# Side-chain changes in a minibinder against bacterial peptide deformylase

Target, bacterial peptide deformylase: MAILKIARMGHPILRRKADPVADPTAPEIHRLVRDMLETMEEAGGTGLAAPQVHVPLRVVVFFVAPGRAAAEDAGAPDDEITGDDNTGAARNGAGAGQAVPLTILINPEIEVLDPALSLGPEACLSVPGLVGQVPRPRRIRYSGLTLEGERLEREAAGFHARVVLHECDHLDGVLYPQRMTDLSRLSFAEEALRHAAAAQPAAAQDTPSNSEVLEAP

Starting binder, 68 residues: MDREKVERVIEFLKDVPGMRYKALSPERAIEILRETGEFTEEELRVIREAIEEFVREIDEIVERIRGR

A model of the two together, with the target as the first chain:
């Protein structure tokens, strides 16, 4: 059991492509995941990728709390989360607004199902104290291996999809500021909170708000 | 009470803490909001209760992870 050191933005390991895990069931992978979970809990995160703890392997862990899932996915018109499959495959927890149980995902692969982008807040243990508004695809299918070597596949939308994309970006050396299209939205979290009551939703940046038409008789 | 203002702040706190919940404690968040002068004590109490409930949900998940 160990609390691992978390790499911060600027460290070269956060910019490299992580290596595939040859044997997900190996004892050293189980120990890595245990240490990652301890590290994530101590740091207060809900997701972590192995490169963030100086291990260049394609391993991510994450969960989504019930209250957070419901808040982001409420009222989404393209909430097409499916994933129920009566064949016995582990394809659950992907519904809109549903909590996502603790997930260990090894050698993940992602397919974008709905490429339309949605802005949402992200923060990262490797970019401490900051928050940004990050565009992400609305719906994905992801797959990977469990610690038992079994295949896991899920469809995800909304915040669930955002979490998976965030963590898997670490495996390709990408931090969330690199995905942002408006860097003026990168801020210290405490400052963003001071102004949260007055903040406009990021999706309200539409320029046609200048649609009041002056009619000269 | 300005419910839309209160709800916006609760949503912000859930969005940020959902990835980094221990980085901004409910106590620190309420201190920041009080410093703005833009919230009544009733509004702050409602915000605090909502965020404490959300943190408890996360803590329950973490407790189950530890129990394994």
């Amino acid at each position: 059991m160990a609390i691992l050191k978390i790499a911060r933005m600027g460290h070269p390991i956060l910019r490299r492509k992580a290596d595939p895990v040859a044997d997900p069931t190996a004892p050293e992978i189980h120990r890595l995941v245990r240490d990652m979970l301890e590290t994530m809990e101590e740091a207060g995160g809900t997701g972590l990728a192995a490169p963030q703890v100086h291990v260049p392997l394609r391993v991510v862990v994450f969960f989504v709390a019930p209250g957070r899932a419901a808040a982001e996915d409420a009222g989404a018109p393209d909430d097409e989360i499916t994933g129920d499959d009566n064949t016995g495959a582990a394809r659950n927890g992907a519904g809109a607004g549903q909590a996502v149980p603790l997930t260990i995902l090894i050698n993940p692969e992602i397919e974008v199902l709905d490429p339309a982008l949605s802005l949402g807040p992200e923060a990262c243990l490797s970019v401490p104290g900051l928050v940004g508004q990050v565009p992400r695809p609305r719906r994905i299918r992801y797959s990977g291996l469990t610690l038992e070597g079994e295949r896991l596949e899920r469809e995800a939308a909304g915040f669930h999809a955002r979490v998976v994309l965030h963590e898997c970006d670490h495996l390709d050396g990408v931090l969330y500021p690199q995905r942002m299209t408006d860097l003026s939205r990168l801020s210290f979290a405490e400052e963003a909170l001071r102004h949260a009551a007055a903040a406009q939703p990021a999706a309200a940046q539409d320029t046609p708000s200048n649609s009041e038409v002056l009619e000269a008789p | 009470m300005d419910r839309e203002k209160v709800e916006r702040v609760i949503e912000f706190l859930k969005d940020v803490p959902g990835m980094r919940y221990k980085a901004l404690s409910p106590e620190r968040a309420i201190e920041i909001l009080r410093e703005t002068g833009e919230f009544t004590e009733e509004e702050l109490r409602v915000i605090r209760e909502a965020i404490e409930e959300f943190v408890r949900e996360i803590d329950e998940i973490v407790e189950r992870i530890r129990g394994r």

In the starting complex, binder helices 1 and 2 lay against target residues E190 to A197. The end of helix 1 and the following loop met the target's G44–T46 loop, while helix 3 covered target L37, E41 and F63. All structures and binding outcomes were predicted computationally, and none was measured.

## 1. F12→V

F12→V was predicted to render the binder far less potent than the running best, initially the starting design. In helix 1, F12 had packed against target A192, L193 and A196, whereas the mutant could not be placed reliably. Valine was probably too short to cover this hydrophobic patch.

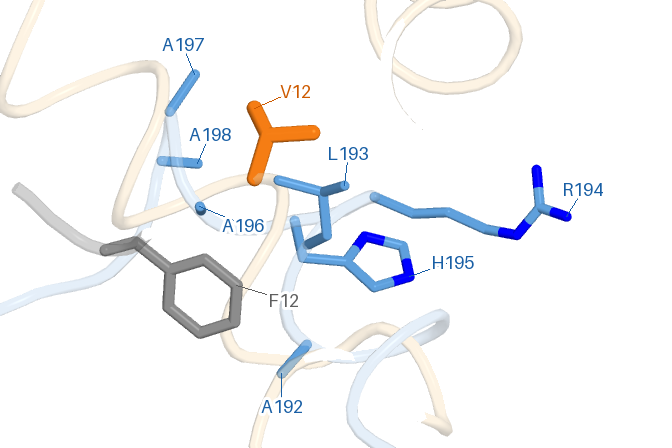
F12→V overlaid on the earlier pose near target A192, L193 and A196, with the old side chain gray, the new orange and target residues blue. Here and below, any dashes link polar atoms that lie close in one sampled model; only those that persist from model to model count as bonds in the text.

## 2. G18→R/K22→Y

If tested, G18→R/K22→Y was expected to come out level with the running best. Binder residue 18 moved its backbone hydrogen bond from target T46 to G45. In the loop, Y22 gave up lysine's contacts with target E41 and G44 to lie against P128, and binder Y21 lost G44. Gains and losses may have cancelled, and neither mutation was kept.

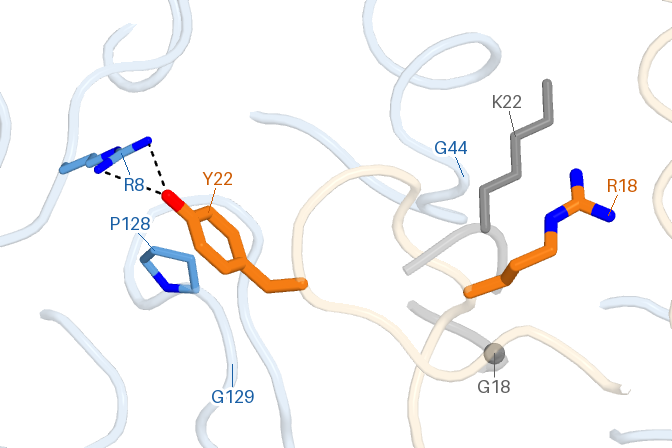
G18→R/K22→Y near target G44 and P128, with the old binder overlaid on the new pose.

## 3. D15→Y/I32→F/R66→K

After D15→Y/I32→F/R66→K, the binder showed a large predicted loss in affinity. Binder D15 and R66 had formed salt bridges with target R68 and E41, respectively, and I32 had rested on target E190, L193 and R194. No dependable pose remained. Lost charge, added bulk or shortened reach could each have contributed.

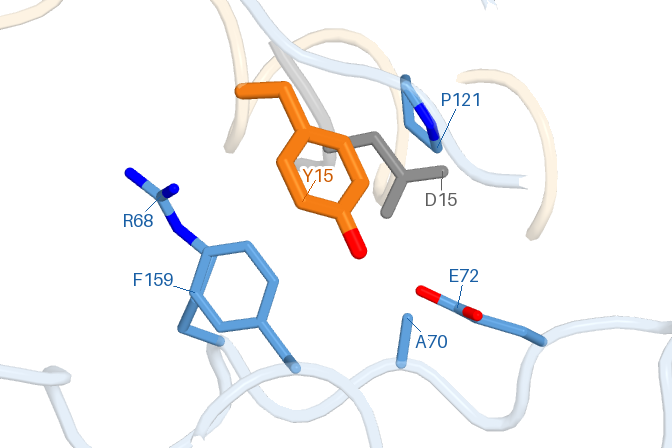
D15→Y near target R68, P121 and F159.

## 4. F12→V/R66→K

F12→V/R66→K produced much looser predicted binding than the running best, again without a trustworthy pose. Removing the F12 ring had been enough to do this alone, so the design could not show whether lysine could replace R66 opposite target E41.

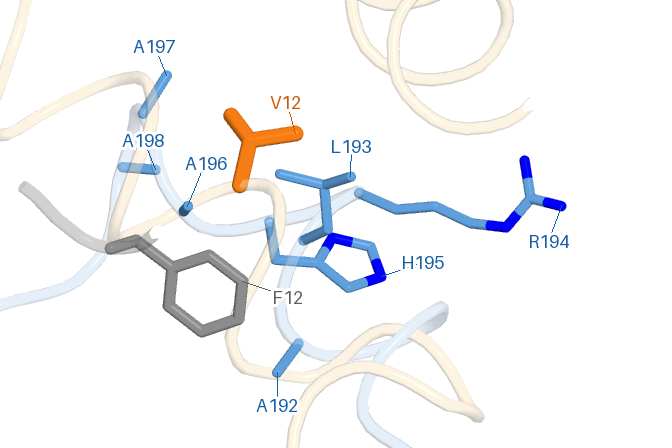
F12→V overlaid on the earlier pose near target A192, L193 and A196.

## 5. Y21→R/I61→V

The expected effect of Y21→R/I61→V on affinity was negligible. Binder R21 exchanged tyrosine's packing and backbone bond at target G44 for a salt bridge with E41, and binder K22 paired with target E42. In helix 3, the smaller V61 retained target F63 but lost A65. The new charge pairs perhaps offset the lost packing, and the running best stood.

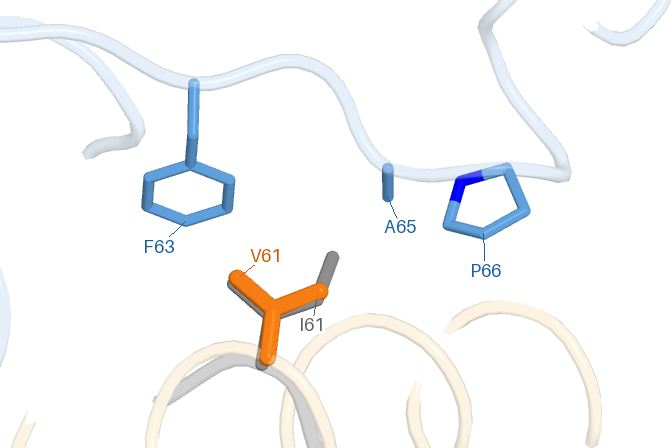
I61→V near target F63, A65 and P66.

## 6. K5→M

K5→M left the binder about as potent as the running best in the prediction. Methionine packed against target A197 as lysine had, suggesting that this helix 1 contact did not need a charge. The mutation was not retained.

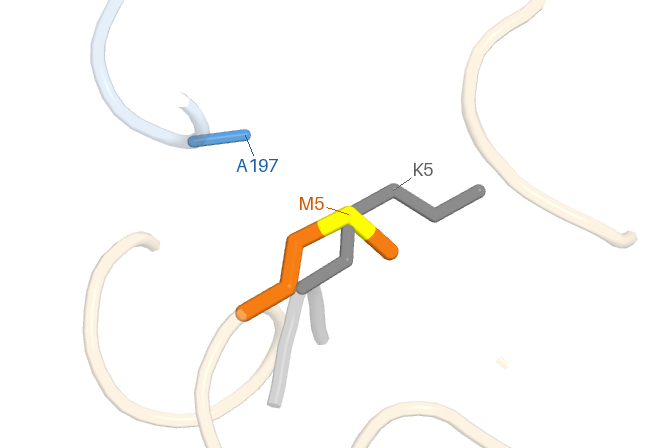
K5→M beside target A197.

## 7. I58→Y

I58→Y was predicted to finish level with the running best. From helix 3, tyrosine preserved the contact with target F63, reached G44 and G45, and hydrogen-bonded to the G45 backbone. However, the pose shifted and binder Y21 lost its hold on G44, possibly cancelling the gain. I58 stayed.

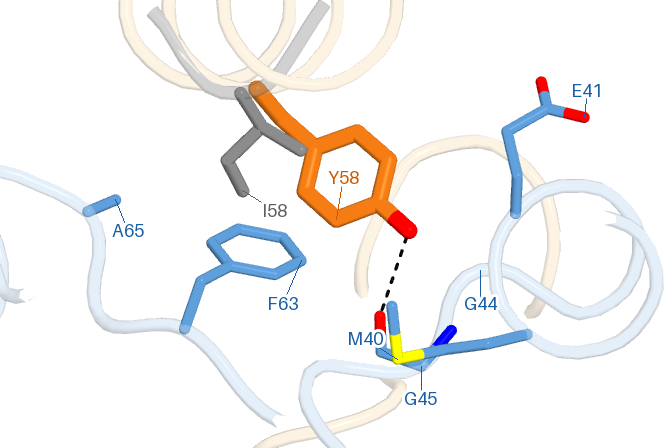
I58→Y near target G44, G45 and F63.

## 8. K5→L

After K5→L, modelled affinity fell below that of the running best. Leucine still touched target A197, but the binder shifted, its R8 and V9 losing A197 and its F12 losing A196. Since methionine had been tolerated, leucine's branched shape was a likelier cause than the missing charge.

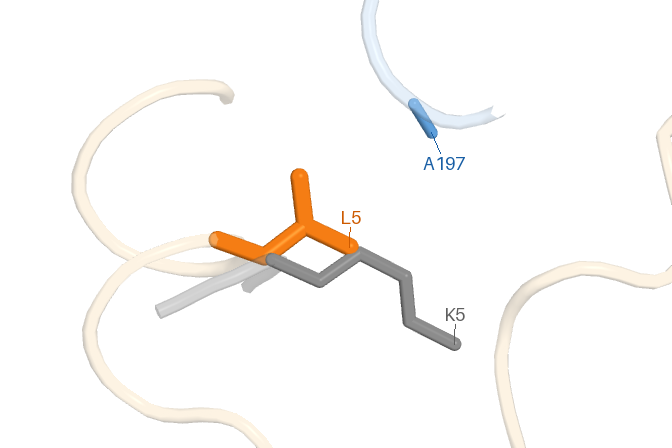
K5→L beside target A197.

## 9. R20→N

R20→N produced tighter predicted binding and became the running best. Both residues at this loop position packed against target L125, so the contacts did not explain the gain.

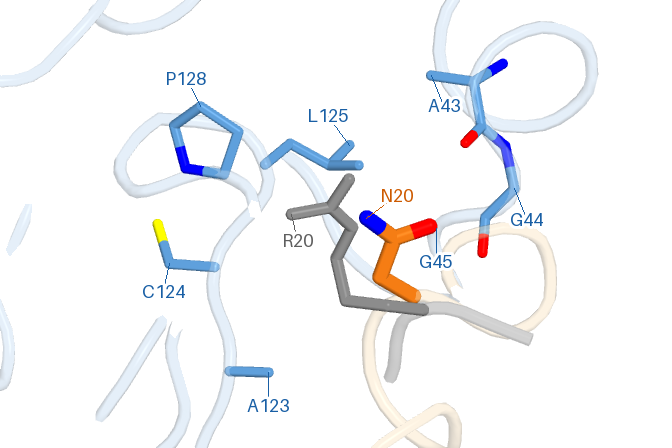
R20→N near target A123, C124 and L125.

## 10. R8→K/E57→M

The computed effect of R8→K/E57→M on affinity was beneficial, and both mutations were carried forward. Binder K8 packed on target A197 in place of arginine's backbone hydrogen bond. In helix 3, M57 traded glutamate's bond to the target G67 backbone for packing on P66, a nonpolar ring suited to methionine. Binder D15 and Y21 also gained hydrogen bonds to target A69 and R68, respectively. Neither mutation could be credited alone.

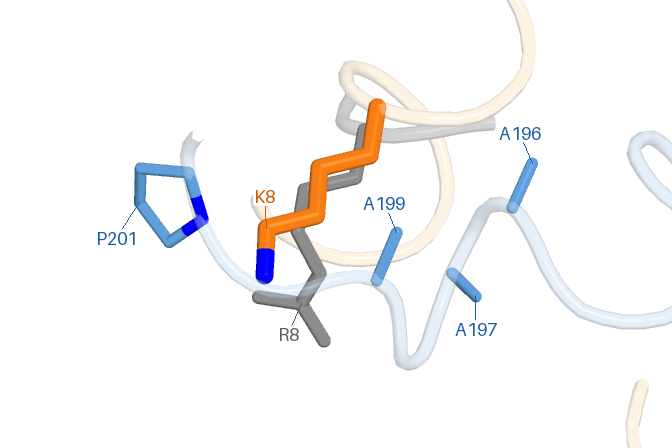
R8→K near target A196, A197 and A199.

## 11. M19→L/N20→M/F39→A

M19→L/N20→M/F39→A was expected to make the binder far less potent than the running best. Binder residue 19 only grazed the target before and after. M20 lost asparagine's packing on target L125, and A39 lost phenylalanine's faint contact with A197. Binder V16 also left target P121 and E122. The damage may have been cumulative, but its source was not isolated.

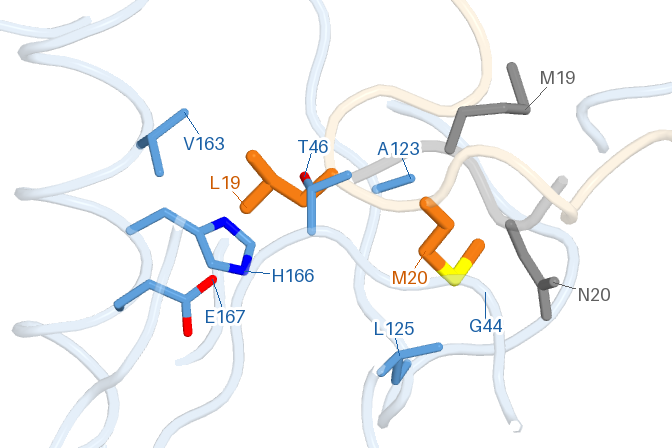
M19→L/N20→M near target T46, A123 and L125, with the old binder overlaid on the new pose.

## 12. L24→Y

L24→Y was predicted to fall behind the running best. Leucine, in the binder loop, had only brushed target E190 and L193. Tyrosine packed against both and against A189, whose backbone it hydrogen-bonded. Meanwhile, binder K14 and D15 lost hydrogen bonds to target R68 and A69, although D15 gained a salt bridge with R68. This rearrangement may have outweighed the local gain.

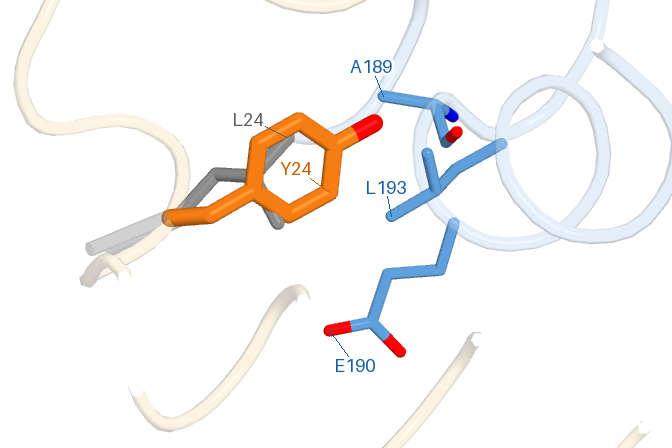
L24→Y near target A189, E190 and L193.

## 13. L24→W

After L24→W, the binder also lost predicted affinity relative to the running best. Tryptophan covered target A189, E190 and L193 without tyrosine's hydrogen bond, while binder K22 moved from target E42 to E41. The contacts offered no clear cause, but neither aromatic residue had helped in this background.

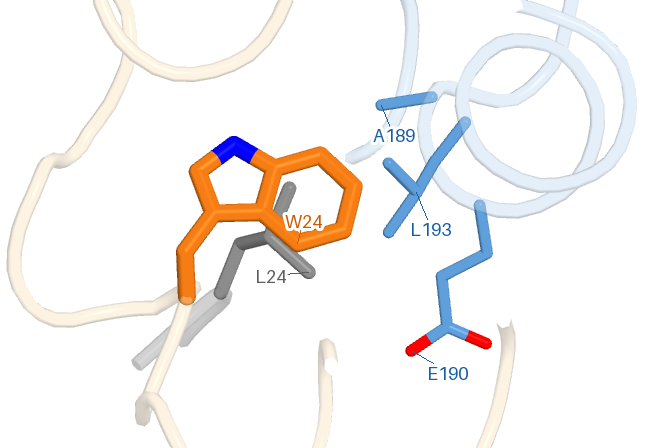
L24→W near target A189, E190 and L193.

## 14. V9→Y/K22→Y/V62→H

V9→Y/K22→Y/V62→H gave looser modelled binding than the running best. Binder Y9 spread from target A197 onto L193 and A196, H62 added target M40 and a hydrogen bond to the G45 backbone, and Y22 lost target E42. The pose shifted, taking binder K5 and K8 off A197. The larger side chains may have displaced the binder.

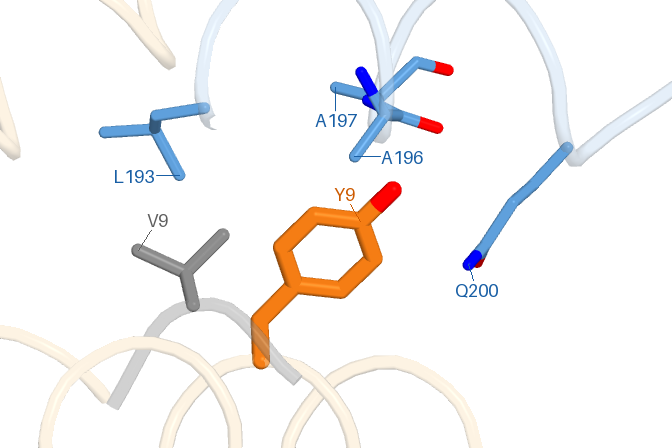
V9→Y near target L193, A196 and A197.

## 15. K8→R/P17→L/L24→Y

The predicted effect of K8→R/P17→L/L24→Y on affinity was favorable, and this design became the running best. The restored R8 hydrogen-bonded to the backbones of target A197 and A198 and packed on A199. Binder P17 had contacted target E122, A123, F159, R162 and V163, whereas L17 only skimmed T46. Y24 again engaged target A189, E190 and L193, and binder E11 and D15 formed salt bridges with target R68. Because L24→Y alone had been detrimental, the gain apparently required one or both accompanying mutations.

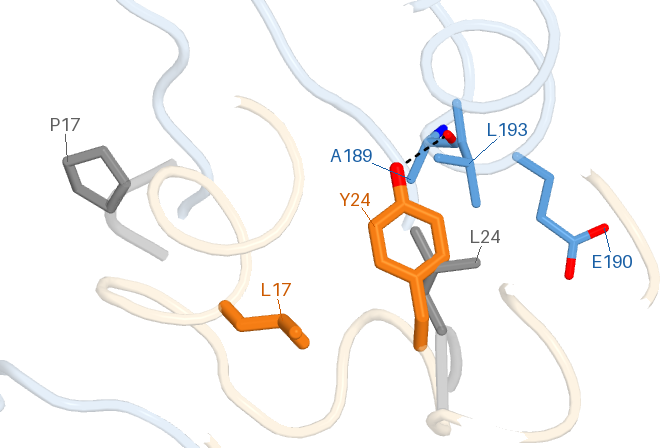
P17→L/L24→Y with target A189, E190 and L193, the old binder overlaid on the new pose.

## 16. E38→D

E38→D left predicted potency about equal to that of the running best and was not kept. The shorter acid lost a marginal contact with target A197, suggesting that this binder loop position contributed little.

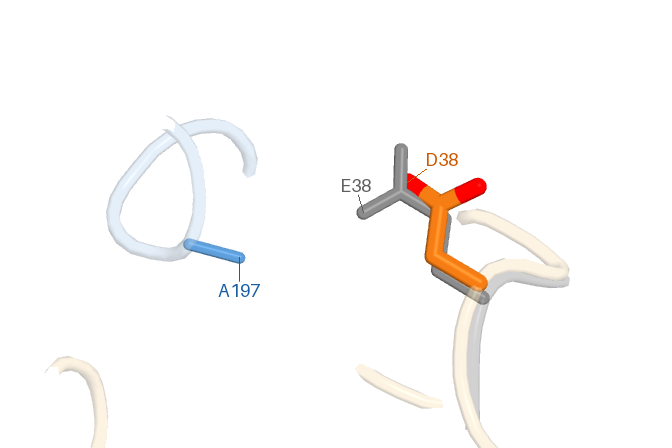
E38→D near target A197.

## What the predictions favor

Design 15 was the best overall, with a confidently modelled interface and far stronger predicted binding than the start. Its net mutations were P17→L/R20→N/L24→Y/E57→M.

Final binder: MDREKVERVIEFLKDVLGMNYKAYSPERAIEILRETGEFTEEELRVIREAIEEFVRMIDEIVERIRGR

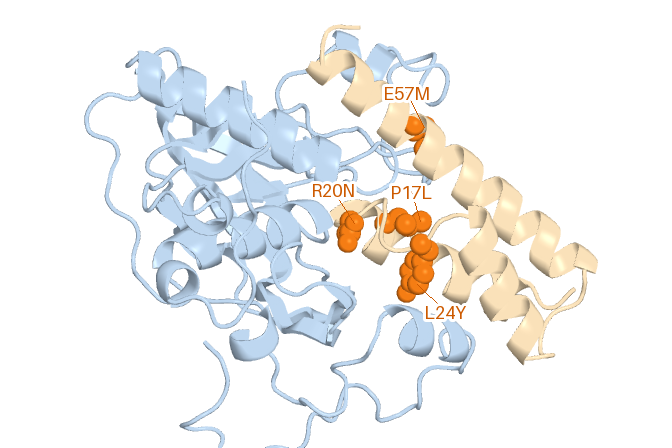
The final complex, with the target pale blue, the binder pale orange and side chains differing from the start as orange spheres.

The predictions favored a large hydrophobic side chain at binder position 12, covering target A192, L193 and A196. Binder L13, I32 and L33 also met L193, while I58, I61 and I65 covered target F63, and M57 rested on P66. Asparagine was preferred to arginine at position 20, the only gain traced to a single mutation.

The best model also paired complementary charges, though none was tested alone: binder E11 and D15 with target R68, R28 with E190, E35 with R194, and R66 with E41. The backbones of binder G18, M19 and Y21 bonded to the target's G44–T46 loop, and binder R8 bonded to the backbone of target A197 and A198.

The predictions argued against valine at binder position 12, leucine in place of an unbranched side chain at 5, and an aromatic residue introduced alone at 24, where tyrosine appeared in an improved design only alongside R8 and L17. Added bulk often made new contacts without improving predicted affinity, particularly when it shifted the pose.